The surface this binder covers runs from a hydrophobic patch of beta strands to a lysine-bearing helix on one side and a proline-rich loop and helix on the other. It belongs to a bacterial pyridoxamine 5'-phosphate oxidase N-terminal domain-containing protein, which the 91-residue minibinder meets mainly through its second helix.

Target sequence: MGLRLSPDEAWHALETAHTGILTTLTADGRPITLPVWYIVADRTIGLQTPPGAKKLARVRRDPRASFLIESGELWAELRAVHLSGTVTEVTDPAEADRIAAAFEQKYAAFRTPAADLPPATRNHYATMAYLRFVPEDRMLTWDNRRITGPR

Starting binder: SSRLLAMFNANSGGDMDDDDLEFLVNEAIFKGRKKGFKKEAKELMKAWSDYLEAKAKAKKAGKKTTKEAKERKKALMQKLKELLQKLADSN

Computed backbone of the complex, before any changes:
């Protein structure tokens, strides 16, 4: 279809996209595909989720996952990066703090300000688990703008 | 946008965690404010807060859920769908 993105181009696209799509597996191997907020660090994907989340339980049982970003509405503008890899829980507090800070930097403007939330809601966000998606070397990418030239 | 509405519709059947729901709520509120749907964004924020409060009460009582929490989740899902539909229609 389209020409491949180089790794640098793919990671730039990952660093600039607003949201991504994470696929994880149920116990019987069914894919659960959901949009997520995410950050990029050291060519891995950082994730934040409450400790009781189903997605955390899924990756603890079976760490295999995929991650996708895509953009474009017109066929000639479609662009995507697809990664296969694994998700593991971050146990190093310093690493978790770096992911947390990156999440705040990327997404604070999209959250309801803490002053506008009742105390129970603020307590809901008090504790988070952190995950890291580590991609395999192989990517699946395309950029349709490279097939037909300027439109 | 229509993509957020599609994500909501595909996942409203029960596989969505509260953090997935939070993602949609926050995105809808942000985009709603930008598009001038301030009343709807305010109503959605209240519905989200009411749901989280009901969940906290259930947890404090040692329960996974309650009738109140289920009712507030239903109201939240309806408000979220309404705002996502308005956003999709305005694109």
């Amino acid at each position: 279809m389209g020409l491949r993105l180089s790794p640098d181009e793919a990671w730039h696209a990952l660093e600039t996209a607003h949201t991504g799509i994470l696929t994880t597996l149920t116990a019987d191997g069914r894919p659960i595909t959901l949009p997520v907020w995410y950050i990029v660090a050291d060519r891995t994907i950082g994730l934040q989720t409450p400790p009781g989340a189903k997605k955390l339980a899924r990756v603890r049982r079976d760490p295999r996952a995929s991650f996708l970003i895509e953009s474009g509405e017109l066929w000639a503008e479609l662009r995507a990066v697809h990664l296969s890899g694994t998700v593991t829980e971050v146990t190093d507090p310093a690493e978790a703090d770096r992911i947390a800070a990156a999440f705040e930097q990327k997404y604070a403007a999209f959250r309801t300000p803490a002053a506008d939330l009742p105390p129970a809601t603020r307590n809901h966000y008090a504790t988070m688990a952190y995950l890291r998606f580590v991609p395999e070397d192989r990517m699946l990418t395309w950029d349709n703008r490279r097939i037909t030239g300027p439109r | 946008s229509s993509r957020l509405l599609a994500m909501f519709n595909a996942n409203s059947g029960g596989d969505m965690d509260d953090d997935d729901l939070e993602f949609l709520v926050n995105e809808a509120i942000f985009k709603g404010r930008k598009k001038g749907f301030k009343k709807e964004a305010k109503e959605l924020m209240k519905a989200w807060s009411d749901y989280l409060e009901a969940k906290a009460k259930a947890k404090k009582a040692g329960k996974k859920t309650t009738k109140e929490a289920k009712e507030r989740k239903k109201a939240l899902m309806q408000k979220l769908k309404e705002l996502l539909q308005k956003l999709a229609d305005s694109n």

All structures and binding effects here are computed, and confirming them would take experiments. Each variant is compared with the parent sequence, meaning the best design so far.

## Asn26Glu

Does Asn26Glu weaken the interaction with the target?

Prediction: No, the interaction is essentially unaffected. In the binder's second helix, either side chain rests against the target's Trp37. Glutamate adds hydrogen bonding to target Thr112, with no evident benefit, so asparagine stays.

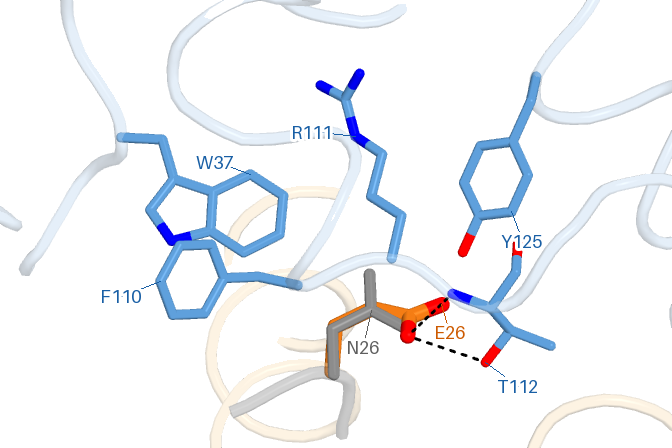
Asn26Glu, with the old side chain in gray, the new one in orange and target residues, including Trp37 and Thr112, in blue. These views use one predicted model apiece and draw its polar contacts as dashes; only those that persist from model to model count as bonds in the text.

## Leu52Tyr

Does Leu52Tyr compromise binding relative to the parent sequence?

Prediction: No, it matches the parent. Leu52, in the binder's third helix, lies against the target's Thr121 and His124. Tyrosine keeps only Thr121, while binder Asn26 and Met45 pick up contacts that may offset the loss. Leucine is retained.

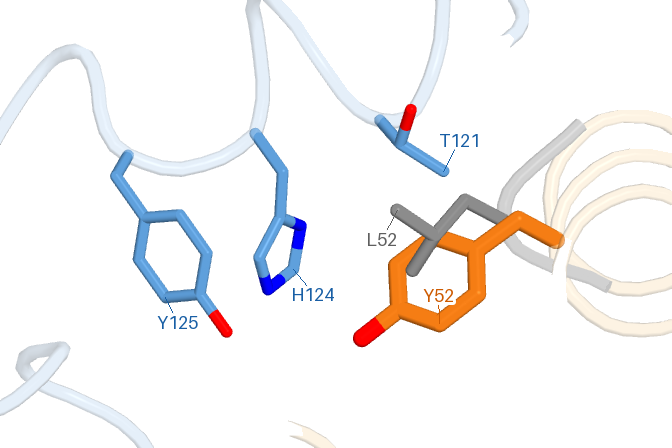
Leu52Tyr beside target Thr121, His124 and Tyr125.

## Asp19Leu

True or false: Asp19Leu would cost the binder some of its binding.

Prediction: True, binding drops. The second-helix aspartate forms a salt bridge with the target's Lys55, hydrogen-bonds to Thr49 and touches Pro50. Leucine can supply neither charge nor side-chain hydrogen bonds, a likely explanation, although this variant cannot be placed reliably on the target. Aspartate stays.

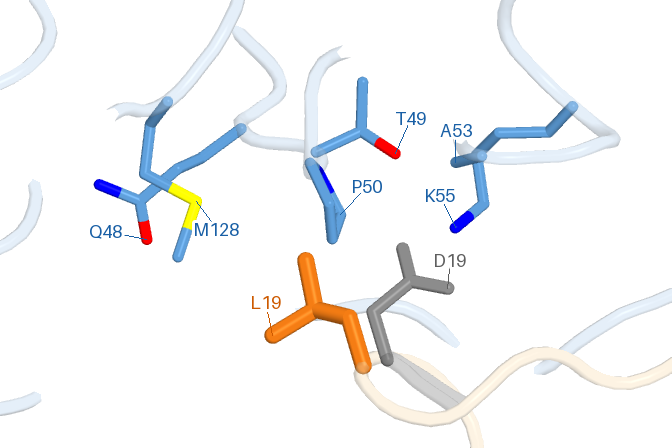
Asp19Leu near target Thr49, Pro50 and Lys55.

## Phe23Trp

Is it true that Phe23Trp would leave binding unaffected?

Prediction: Yes, essentially unaffected. From the second helix, Phe23 nestles against the target's Thr19, Pro35 and Trp37. Tryptophan keeps these and reaches Val36, while binder Asn11 loses touch with target Leu34. The patch seems to accept a larger ring without rewarding it, and the parent stands.

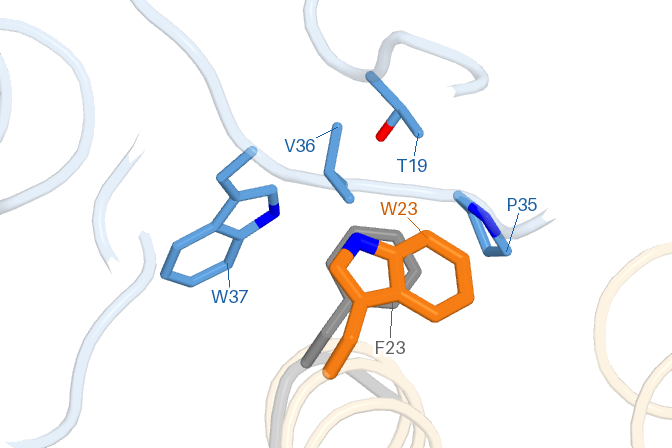
Phe23Trp with target Thr19, Pro35, Val36 and Trp37.

## Asn26Tyr

Would Asn26Tyr make the binder bind any differently from the parent sequence?

Prediction: No, essentially no differently. Tyrosine preserves the contact with target Trp37 and extends to Ala114. As with glutamate, the extra reach brings no clear gain, suggesting a tolerant position. The change is set aside.

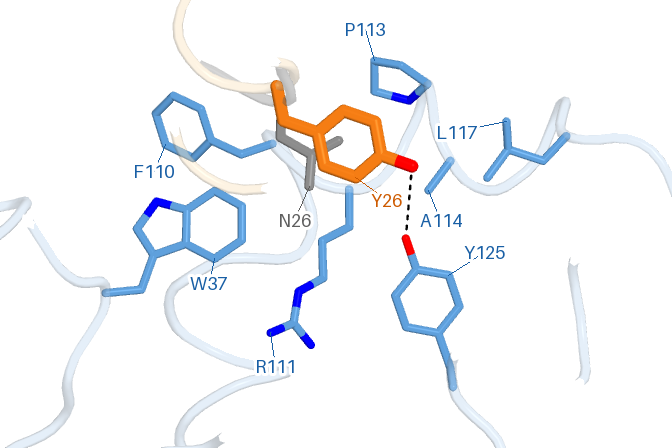
Asn26Tyr among target Trp37, Ala114 and Tyr125.

## Glu27Arg/Ile29Val

I'm deciding whether to order Glu27Arg/Ile29Val. Does it bind better or worse than the parent sequence?

Prediction: Neither, it's about the same. In the second helix, Glu27 hydrogen-bonds to the target's His18 and Trp37, and Ile29 grazes target Thr112. Neither replacement holds a steady contact. Binder Met7 and Asp19 gain packing elsewhere, but whether that compensates is unclear. Neither change is kept.

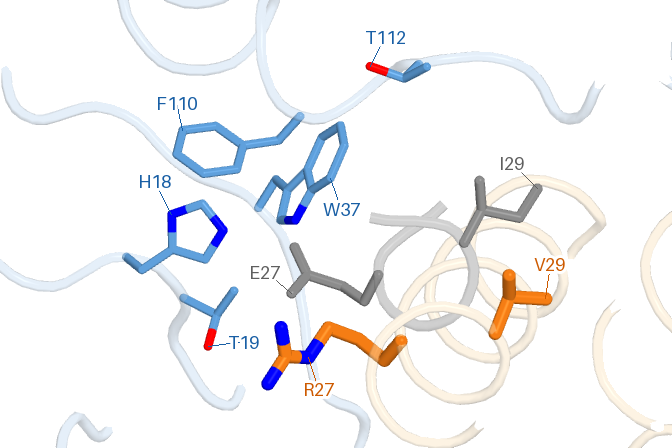
Glu27Arg/Ile29Val with target His18, Trp37 and Thr112.

## Glu27Gly/Phe30Asn

Does Glu27Gly/Phe30Asn weaken the interaction?

Prediction: Yes, it weakens it. The second helix gives up both the hydrogen-bonding glutamate and the ring that leans on target Phe110, and glycine may also loosen the helix. With no dependable model of the complex and both changes made together, the blame cannot be assigned. Both are dropped.

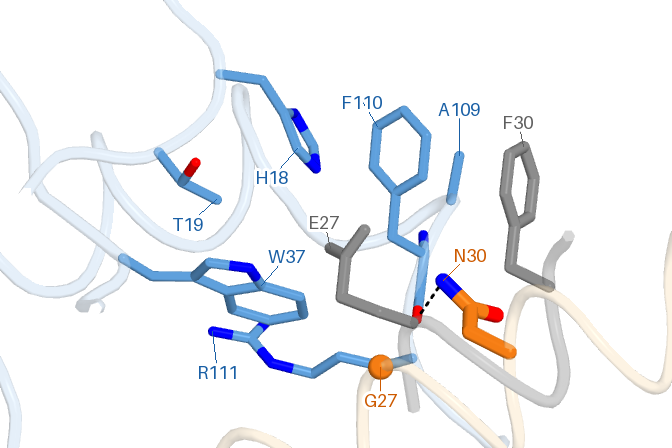
Glu27Gly/Phe30Asn near target His18, Trp37 and Phe110.

## Met45Leu/Ser49Asp

Does Met45Leu/Ser49Asp compromise binding relative to the parent sequence?

Prediction: No, it's an improvement. In the parent's third helix, Met45 touches target Thr112 and Ser49 touches target Pro118. Both new side chains meet Pro118, and the aspartate also hydrogen-bonds to the backbone of Ala120 and Thr121 and to the Thr121 side chain.

Those target residues lie near the start of a helix, where exposed backbone NH groups welcome a negative charge. That could explain the gain, though neither change is tested alone. Both enter the parent sequence.

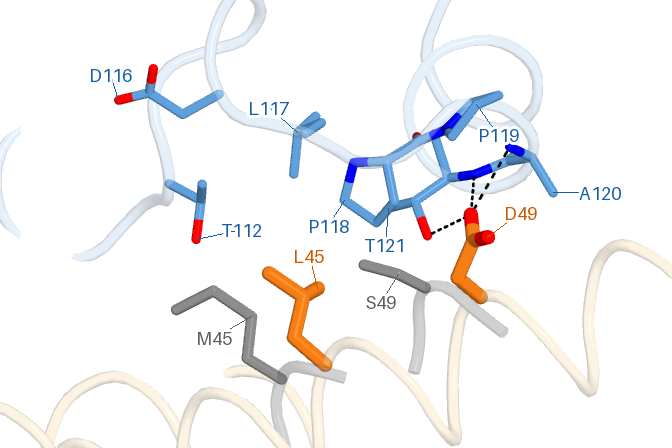
Met45Leu/Ser49Asp beside target Thr112, Pro118, Ala120 and Thr121.

## Ile29Leu

True or false: Ile29Leu would cost the binder some of its binding.

Prediction: False; it gains binding. This second-helix residue merely trades a glancing contact with target Thr112 for one with Phe110. Nearby, however, binder Glu27 and Phe30 settle against target His18, and Phe30 also meets target Trp37, while binder Trp48 leaves target Thr121. The benefit may be indirect, with leucine suiting the helix better than beta-branched isoleucine. Leu29 is carried forward.

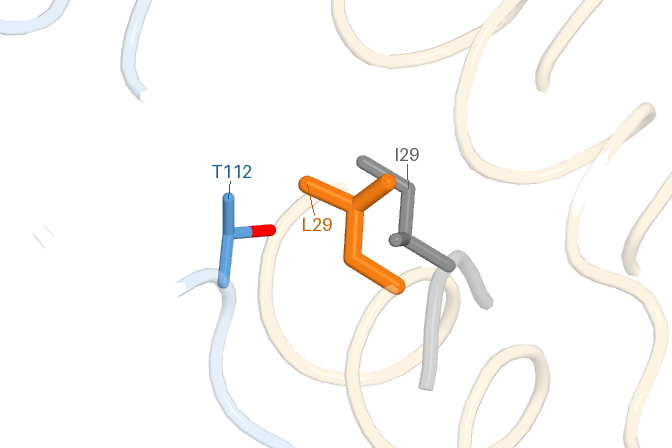
Ile29Leu with target Thr112.

## Arg33Lys

Is it true that Arg33Lys would leave binding unaffected?

Prediction: No, binding would drop. Arg33, in the second helix, lies along the target's Phe110 and Thr112 and hydrogen-bonds to the Phe110 backbone. Lysine only bonds to Thr112, and the packing just gained by binder Glu27 and Phe30 disappears. Arginine's reach and flat tip seem to matter beyond its charge, and it stays.

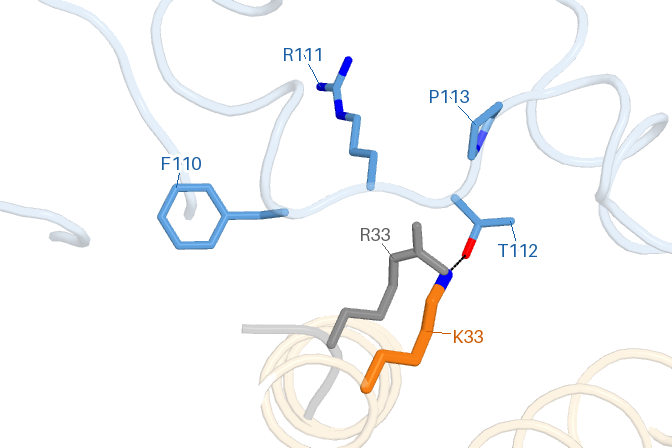
Arg33Lys beside the target loop from Phe110 to Pro113.

## Phe23Thr

Would Phe23Thr make the binder bind any differently from the parent sequence?

Prediction: Yes, far more weakly. Threonine still touches the target's Pro35, Val36 and Trp37 but loses Thr19. The binder shifts, and its Asp19 loses hydrogen bonds to the backbone of target Lys54 and Lys55. A small side chain probably cannot seat the helix as either aromatic ring does. Phenylalanine remains.

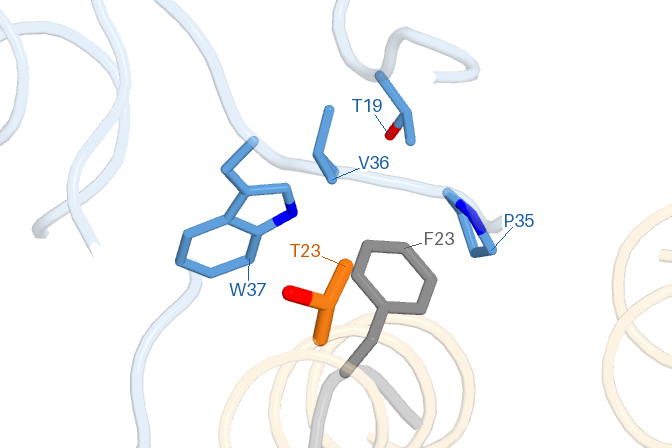
Phe23Thr with target Thr19, Pro35, Val36 and Trp37.

## Asp20Met

I'm considering ordering Asp20Met. Does it bind better or worse than the parent sequence?

Prediction: Better; binding improves. The parent's second-helix aspartate only brushes the target's Leu34 and Pro35, whereas methionine packs against both, although binder Met7 loses its contact with that proline. A flexible, nonpolar side chain plausibly suits this greasy strand better than a carboxylate. Met20 joins the parent sequence.

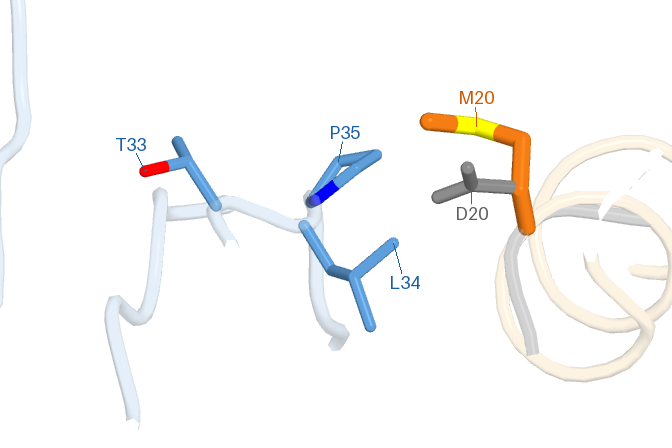
Asp20Met beside target Thr33, Leu34 and Pro35.

## Glu27Lys

Does Glu27Lys weaken the interaction?

Prediction: Yes, the interaction weakens. Lysine gives up glutamate's hydrogen bonds to the target's His18 and Trp37 and only skims His18 and Thr19. Binder Phe23 also loses contact with target Val36 and Trp37. Since arginine was tolerated here alongside Ile29Val in an earlier parent, that disturbed packing may matter more than charge reversal itself. Glutamate stays.

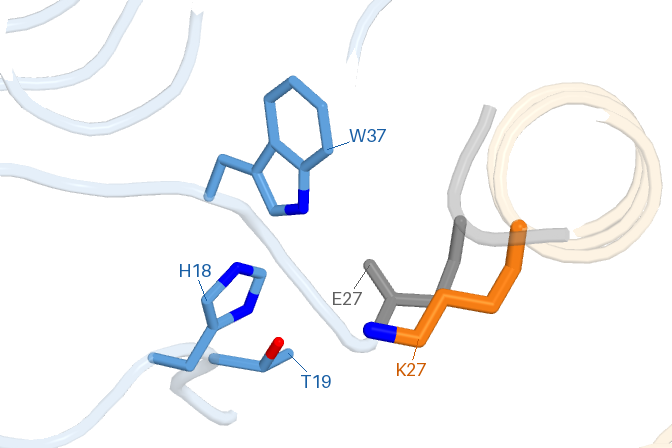
Glu27Lys near target His18, Thr19 and Trp37.

## Phe23Lys/Asn26Tyr

Does Phe23Lys/Asn26Tyr compromise binding relative to the parent sequence?

Prediction: Yes, severely. Of phenylalanine's target partners, lysine keeps only Pro35. Tyrosine rests on target Tyr125, replacing asparagine's hydrogen bond to that residue and its contact with Trp37. Asn26Tyr alone was neutral in an earlier parent, so the likelier cause is swapping a ring for a charge on the hydrophobic patch. Neither change is kept.

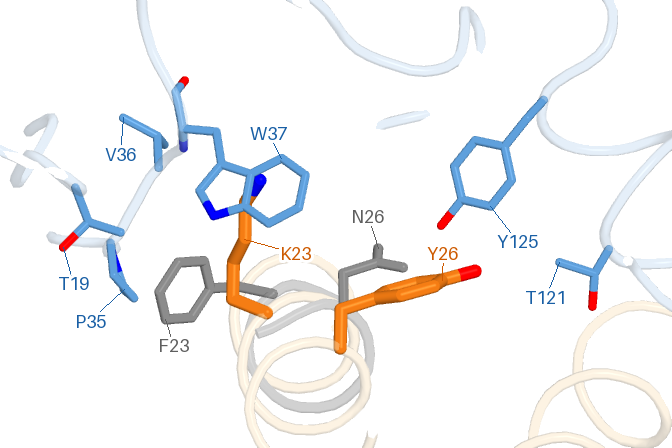
Phe23Lys/Asn26Tyr with target Pro35, Trp37 and Tyr125.

## Asp17Ser

True or false: Asp17Ser would cost the binder some of its binding.

Prediction: False; binding is retained. In this parent, the loop residue Asp17 is only just within reach of the target's Lys54 and Arg58, and serine makes similarly faint contact with Leu34. Binder Asp19 switches its salt bridge from target Lys55 to Arg58. Position 17 appears peripheral, and the parent is unchanged.

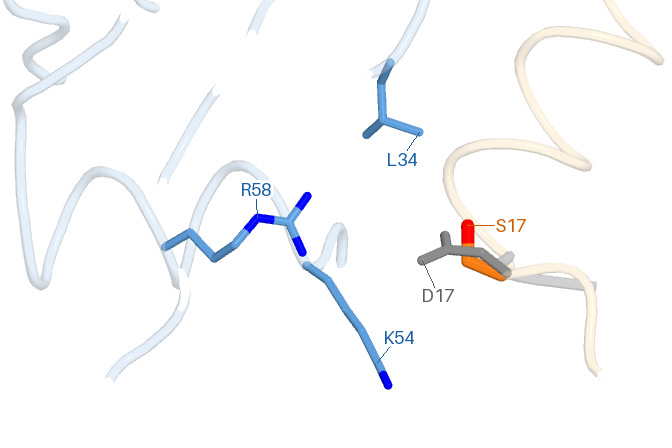
Asp17Ser near target Leu34, Lys54 and Arg58.

## What this target wants

The best design overall combines Asp20Met/Ile29Leu/Met45Leu/Ser49Asp. It is predicted to bind far better than the starting binder, with a confidently modelled interface.

Final binder: SSRLLAMFNANSGGDMDDDMLEFLVNEALFKGRKKGFKKEAKELLKAWDDYLEAKAKAKKAGKKTTKEAKERKKALMQKLKELLQKLADSN

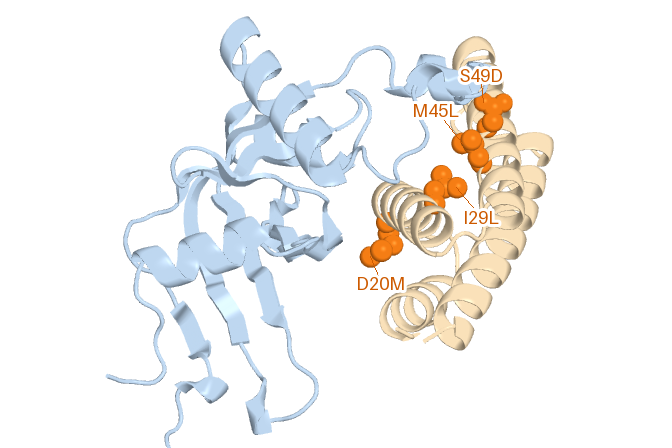
The final complex, with the target in pale blue, the binder in pale orange and side chains that differ from the start as orange spheres.

The predictions favor an aromatic ring at binder position 23, over the target's Pro35, Val36 and Trp37, with a nonpolar methionine at 20 against target Leu34. Around that core, they favor aspartate at 19 by target Lys55 and arginine at 33 by the backbone of target Phe110. Binder Glu27 and Phe30 are worth keeping near target His18 and Trp37, with leucine at 29 apparently helping indirectly. On the third helix, Leu45 and Asp49 are favored as a pair, facing the target from Pro118 to Thr121.

Binder positions 17, 26 and 52 tolerate the single changes tried. The predictions argue against leucine at 19, lysine at 27 or 33, stripping Glu27 and Phe30 together and, most strongly, a small or charged side chain at 23.